Fitting a minibinder to the helices of FliJ

A helical surface that mixes oily and charged side chains poses an awkward chemical problem. A binder has to cover the hydrocarbon without leaving polar groups stranded, cut off from water and with no partner. The site considered here, on the flagellar protein FliJ from Halioglobus, is such a surface, with leucines and aromatic rings set among arginines and glutamates.

The target sequence is MKTDAVNYLKDKAEQKKLSDTACFSRDRASKAHLQEQCNALHAYRNEYREKLRLALIEGSPLQLVQEYQVFIGSLDRAIEHANLSMERQERDIEQSMLNMKDSIREHASLNALCTRREERQIEEKNKRELKEMDMIVTSLYQRKQRSEL

The starting design, a 72-residue minibinder, is MSEEASSPRAAAILRIIISILGDALRRARRDDDDDDDDDAVSLAAELRVFSRFMRFFVAADEEAERRRRRRR

All the structures and outcomes here come from computation, and no affinity has been measured. A script chooses the swaps, always in the binder, and each variant is compared with the parent, meaning the best design so far.

The binder starts with two helices against the target. On the first, Ile13 rests on the target's Tyr44, while Ile16 and Ile20 meet its Leu41. The second brings Phe50, Phe53, Met54 and Phe57 to the target's Phe71.

The first variant changes serine 19 to proline and comes out level with the parent in the prediction. Ser19, on the first helix, hydrogen bonds to the target's Gln37, which proline only grazes. The binder's Arg9 also ends up near the like-charged Lys51 of the target. Since even a residue that tends to disrupt helices is tolerated, this hydrogen bond seems to count for little. The parent stays.

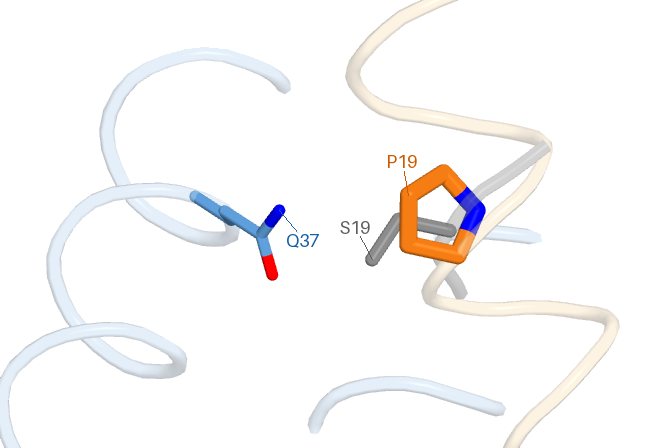
Serine 19 to proline beside the target's Gln37, with the old side chain in gray, the new one in orange and target residues in blue, as in all the close-ups. Each close-up shows one of several predicted models, with close polar atoms joined by dashes; the description keeps to bonds found in a majority of the models.

Swapping isoleucine 13 to serine puts the design behind in the prediction. Ile13 lies against the target's Tyr44, but the serine version cannot be placed reliably, so there are no new contacts to inspect. A small polar side chain is probably a poor cover for that ring.

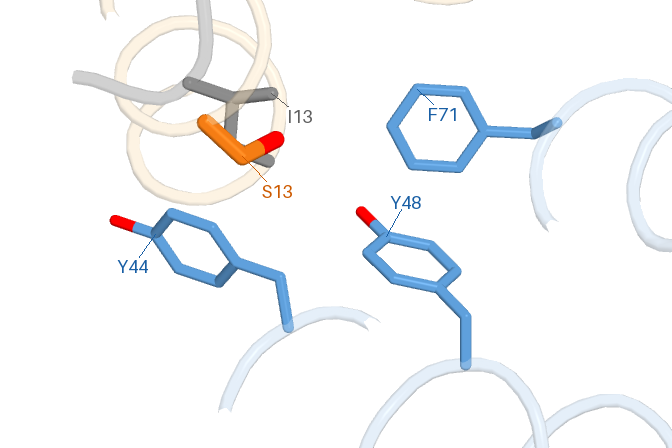
Isoleucine 13 to serine, with the target's Tyr44, Tyr48 and Phe71.

Arginine 9 to glutamine, together with isoleucine 13 to methionine, comes out about even. Gln9 gives up the salt bridge to the target's Glu47 and hardly reaches its Tyr44, while Met13 still lies against that tyrosine. Flexible, nonpolar methionine appears able to stand in for isoleucine, although the two swaps could be offsetting each other. Neither is kept.

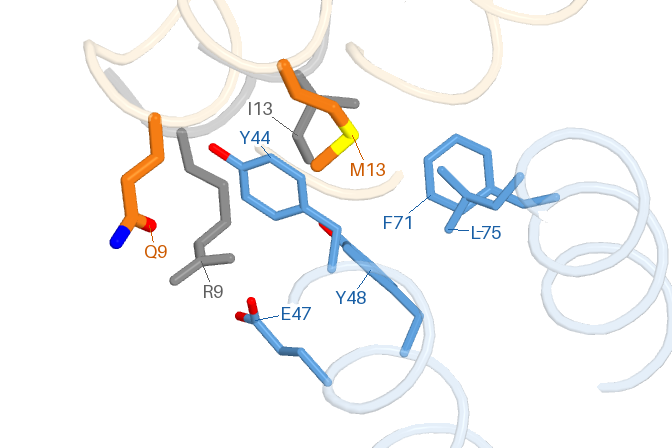
Isoleucine 13 to methionine and arginine 9 to glutamine, near the target's Tyr44, Glu47, Tyr48, Phe71 and Leu75.

With isoleucine 16 to threonine, the prediction falls behind the parent. Ile16 sits a helical turn beyond Ile13 and touches the target's Leu41, and its replacement leaves the binding arrangement uncertain. Threonine keeps the branched shape but is shorter and carries a hydroxyl, which presumably suits a leucine neighbour less well.

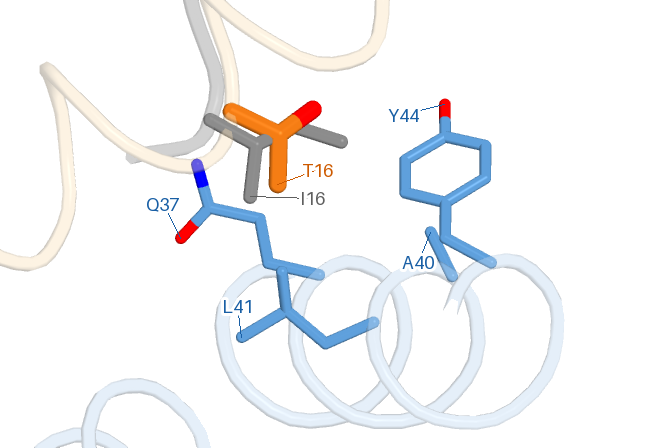
Isoleucine 16 to threonine, among the target's Gln37, Ala40, Leu41 and Tyr44.

A variant combining isoleucine 13 to leucine with glutamate 46 to arginine comes out behind. In the parent, Glu46 on the second helix forms a salt bridge with the target's Arg77, so an arginine here could turn attraction into repulsion. Leucine also changes the shape presented to the target's Tyr44. No dependable model of the complex emerges, and the loss cannot be assigned to either swap.

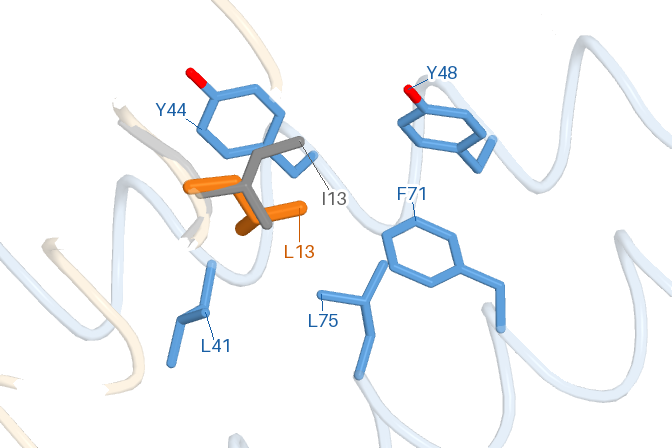
Isoleucine 13 to leucine, with the target's Leu41, Tyr44, Tyr48, Phe71 and Leu75.

Changing arginine 27 to glutamine and leucine 43 to methionine leaves the prediction much where it was. Arg27, far along the first helix, lies against the target's Arg88, positive beside positive. Gln27 keeps the contact without the charge, and Met43 skims the target's His81 just as leucine does. Removing the like charge brings no evident gain in this pairing, and the parent is retained.

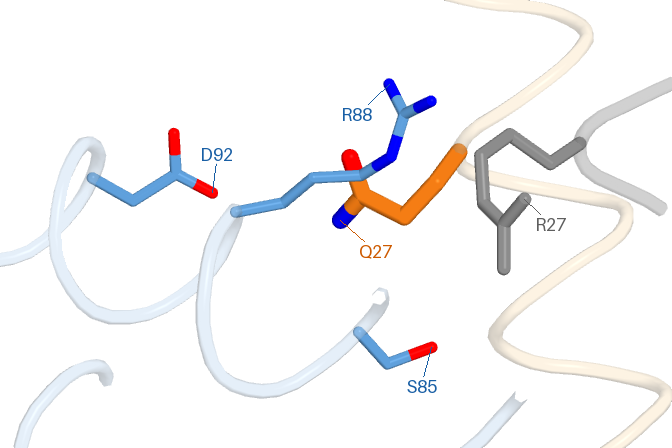
Arginine 27 to glutamine, facing the target's Ser85, Arg88 and Asp92.

Phenylalanine 57 to isoleucine also comes out level. This second-helix ring nestles among the target's Tyr48, Tyr68 and Phe71. Isoleucine loses Tyr68 but holds the others, suggesting that a smaller hydrophobic group can do most of the job. Phe57 remains.

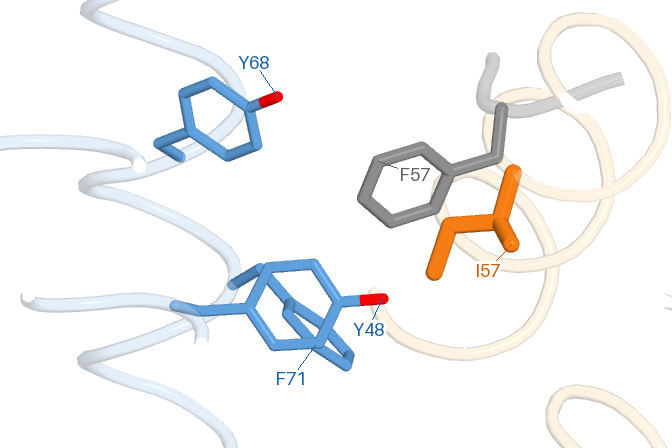
Phenylalanine 57 to isoleucine, against the target's Tyr48, Tyr68 and Phe71.

When leucine 43 to glycine accompanies arginine 52 to histidine, the design comes out behind. The parent's Leu43 makes only glancing contact with the target's His81, while Arg52 forms a salt bridge with its Glu67. The variant has no trustworthy placement. Glycine may loosen the second helix, and histidine, shorter and mostly neutral, is unlikely to maintain the bridge. Either could be responsible.

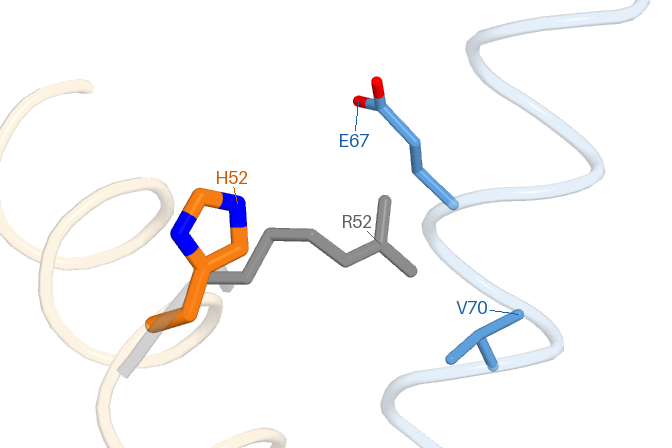
Arginine 52 to histidine, near the target's Glu67 and Val70.

Isoleucine 20 to tyrosine trails the parent in the prediction. Ile20 fits between the target's Leu41, His81 and Ala82, and with tyrosine there the binder's position becomes unclear. A plausible reading is that this space takes a compact hydrocarbon more readily than a long ring tipped with a hydroxyl.

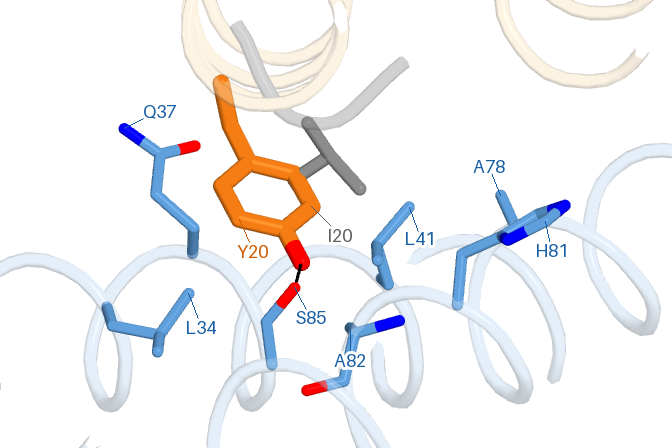
Isoleucine 20 to tyrosine, surrounded by the target's Leu34, Gln37, Leu41, Ala78, His81, Ala82 and Ser85.

Arginine 27 to histidine comes out ahead in the prediction. Histidine still lies against the target's Arg88, but a hydrogen bond replaces the meeting of like charges. A neutral histidine ring offers both a flat face and a nitrogen that can accept a hydrogen bond. Glutamine also removed the charge, without a gain in its variant, so the ring's particular fit probably matters. The His27 design becomes the parent.

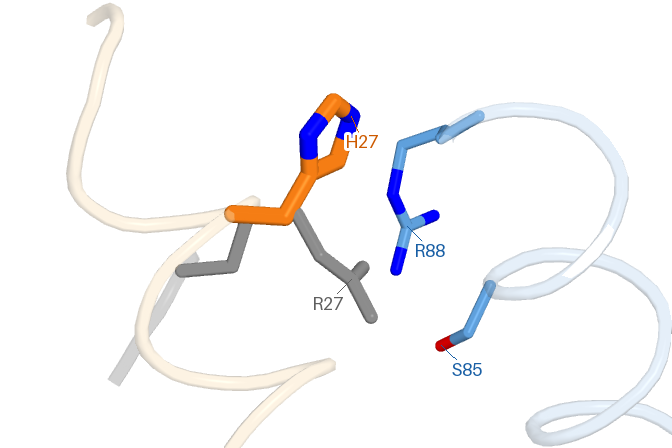
Arginine 27 to histidine, beside the target's Ser85 and Arg88.

On this parent, isoleucine 13 to leucine plus isoleucine 20 to glutamine lands behind. Ile13 touches the target's Tyr44, and Ile20 here meets its Gln37, His81 and Ala82. The variant's contacts are too uncertain to read. A polar amide may sit badly at position 20, but leucine 13 has now appeared in two losing pairs and cannot be cleared.

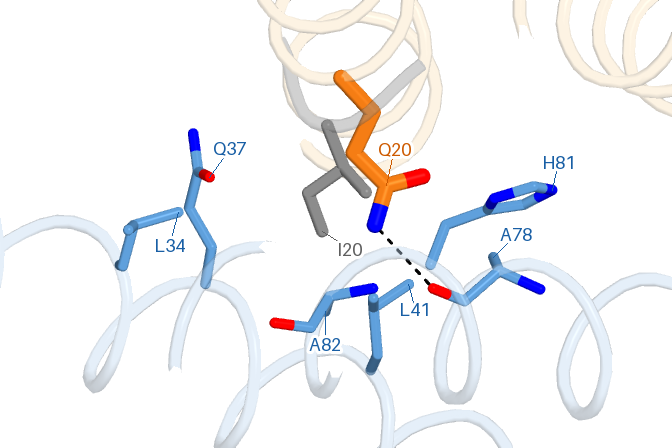
Isoleucine 20 to glutamine, with the target's Leu34, Gln37, Leu41, Ala78, His81 and Ala82.

Isoleucine 13 to glutamine, alone, comes out far behind in the prediction. Isoleucine's contact with the target's Tyr44 gives way to a complex with no well-defined arrangement. Glutamine is close in size to the methionine tolerated earlier, which points to polarity as the likely trouble.

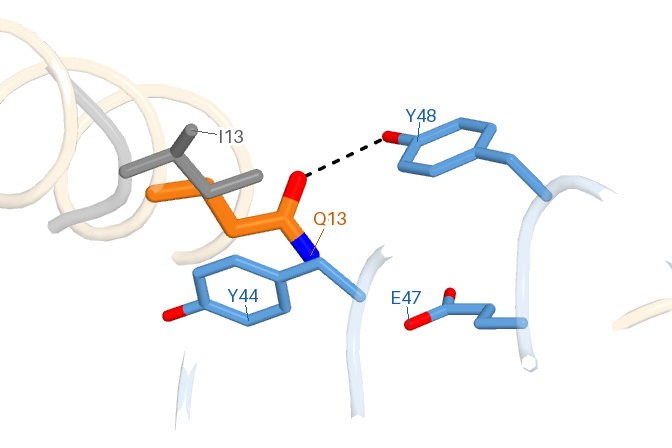
Isoleucine 13 to glutamine, near the target's Tyr44, Glu47 and Tyr48.

Next door, alanine 12 to leucine finishes even with the parent. Alanine just brushes the target's Tyr44, and the larger leucine finds no consistent partner. Elsewhere, the binder's Ile13 gains the target's Ala40 and Met54 gains its Tyr44, while Ser19 loses the hydrogen bond to Gln37. The extra bulk seems to add nothing useful, and it is not carried forward.

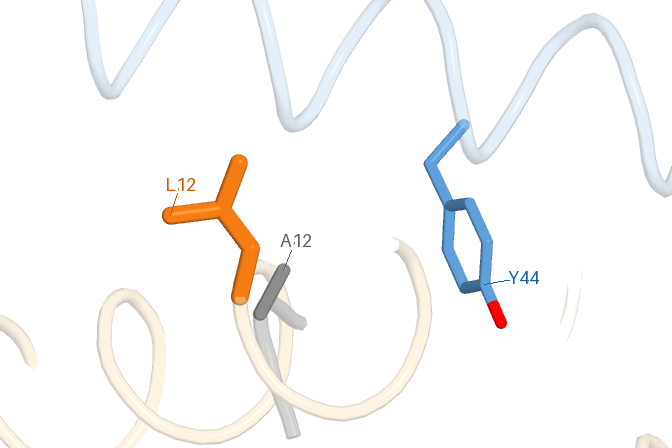
Alanine 12 to leucine, next to the target's Tyr44.

The swap of methionine 54 to histidine comes out far ahead in the prediction. Met54, on the second helix, rests on the target's Phe71. Histidine keeps that contact, adds packing against the target's Tyr44 and hydrogen bonds to it. Its ring appears to suit both the aromatic surroundings and the tyrosine's polar hydroxyl. The binder's Ile13 also gains the target's Ala40 and Leu41, and Phe53 reaches its Glu67, though the Ser19 hydrogen bond is lost. His54 joins His27 in the parent.

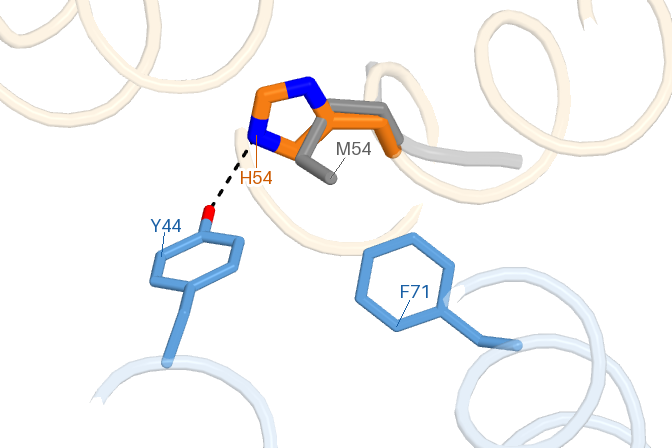
Methionine 54 to histidine, with the target's Tyr44 and Phe71.

Leucine 21 to phenylalanine, paired with alanine 60 to arginine, comes out ahead. On the first helix, Phe21 keeps leucine's contact with the target's His81 and extends to its Ala78. On the second, Arg60 lies against the target's Leu64, perhaps through its hydrocarbon stem, where alanine had no lasting contact. Both swaps widen the covered surface, so the credit cannot be divided. Both enter the parent.

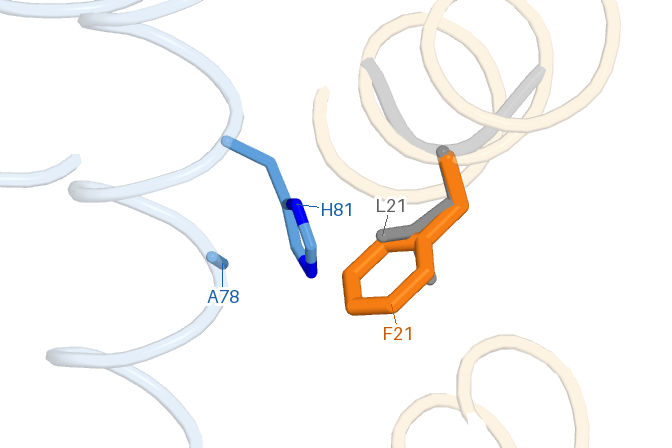
Leucine 21 to phenylalanine, against the target's Ala78 and His81.

For aspartate 34 to proline, the prediction is essentially unchanged. The position lies in the loop between the binder's helices, and neither residue holds a contact with the target. That probably explains the indifference, and Asp34 stays.

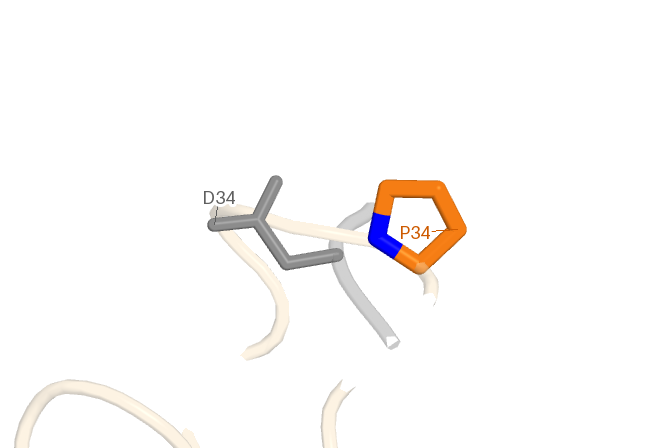
Aspartate 34 to proline, with no target residue close enough to be drawn.

Tried on the current parent, isoleucine 13 to glutamine comes out behind. Ile13 now spans the target's Ala40, Leu41 and Tyr44, whereas glutamine retains only Tyr44. The binder's His54 loses both its packing and its hydrogen bond with that tyrosine, and the return of Ser19's bond to the target's Gln37 does not compensate. The nonpolar residue at 13 thus seems to support the second helix's contacts as well as its own.

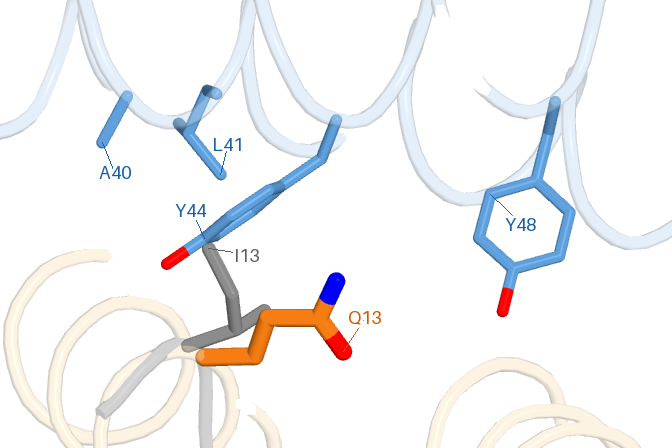
Isoleucine 13 to glutamine, among the target's Ala40, Leu41, Tyr44 and Tyr48.

Isoleucine 20 to valine with serine 42 to arginine comes out level in the prediction. Valine keeps the target's His81 and Ala82 but no longer reaches its Leu41. Position 42, on the second helix, has no stable contact before or after. Staying compact and nonpolar at 20 appears to be enough in this pairing, and the parent is unchanged.

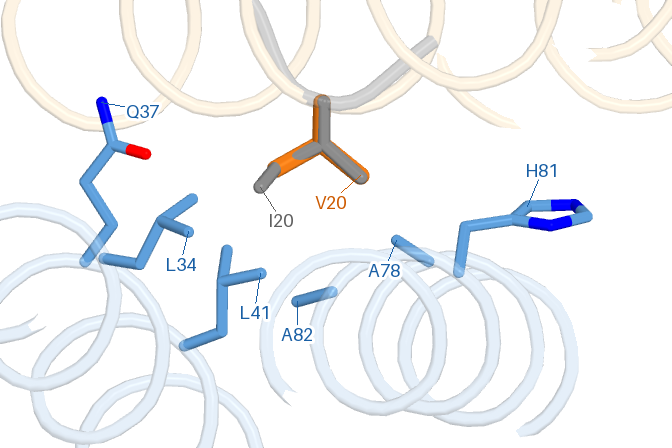
Isoleucine 20 to valine, with the target's Leu34, Gln37, Leu41, Ala78, His81 and Ala82.

The best design overall carries Phe21, His27, His54 and Arg60. It comes out far ahead of the start in the prediction, with a confidently modelled interface.

Its sequence is MSEEASSPRAAAILRIIISIFGDALRHARRDDDDDDDDDAVSLAAELRVFSRFHRFFVARDEEAERRRRRRR

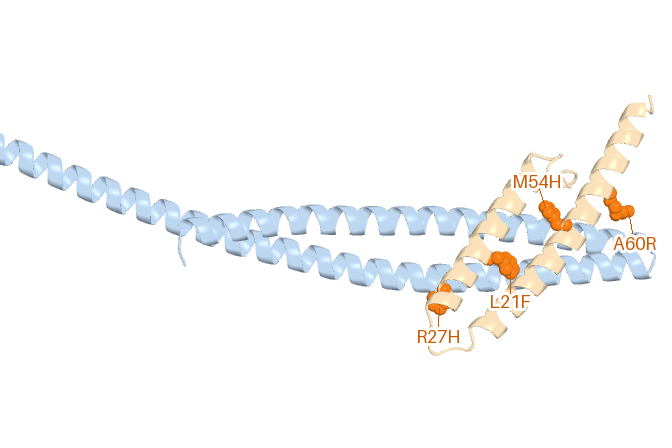
The whole final complex, with the target in pale blue, the binder in pale orange and side chains that differ from the start as orange spheres.

For this target, the predictions favor a nonpolar stripe along the binder's first helix: isoleucines at 13, 16 and 20, covering the target's Leu41 and Tyr44 and reaching its His81 and Ala82. Methionine at 13 and valine at 20 are tolerated in paired swaps. On the second helix, Phe50, Phe53 and Phe57 gather around the target's Phe71, with isoleucine acceptable at 57. The largest predicted gain comes from histidine at 54, which both packs against the target's Tyr44 and hydrogen bonds to it.

Toward the edges, the predictions favor histidine at 27 against the target's Arg88, although only the packing, without the hydrogen bond, persists in the final model. They also favor Phe21 and Arg60 as a pair, over the target's Ala78, His81 and Leu64. The binder's Arg9, Asp23 and Asp61 form modelled salt bridges with the target's Glu47, Arg88 and Lys51, respectively, though none is tested alone.

The predictions argue against polar side chains at 13 or 16 and a bulky tyrosine at 20. Leucine at 13, glutamine at 20, glycine at 43, arginine at 46 and histidine at 52 deserve caution too, though each falls behind only in company with another swap.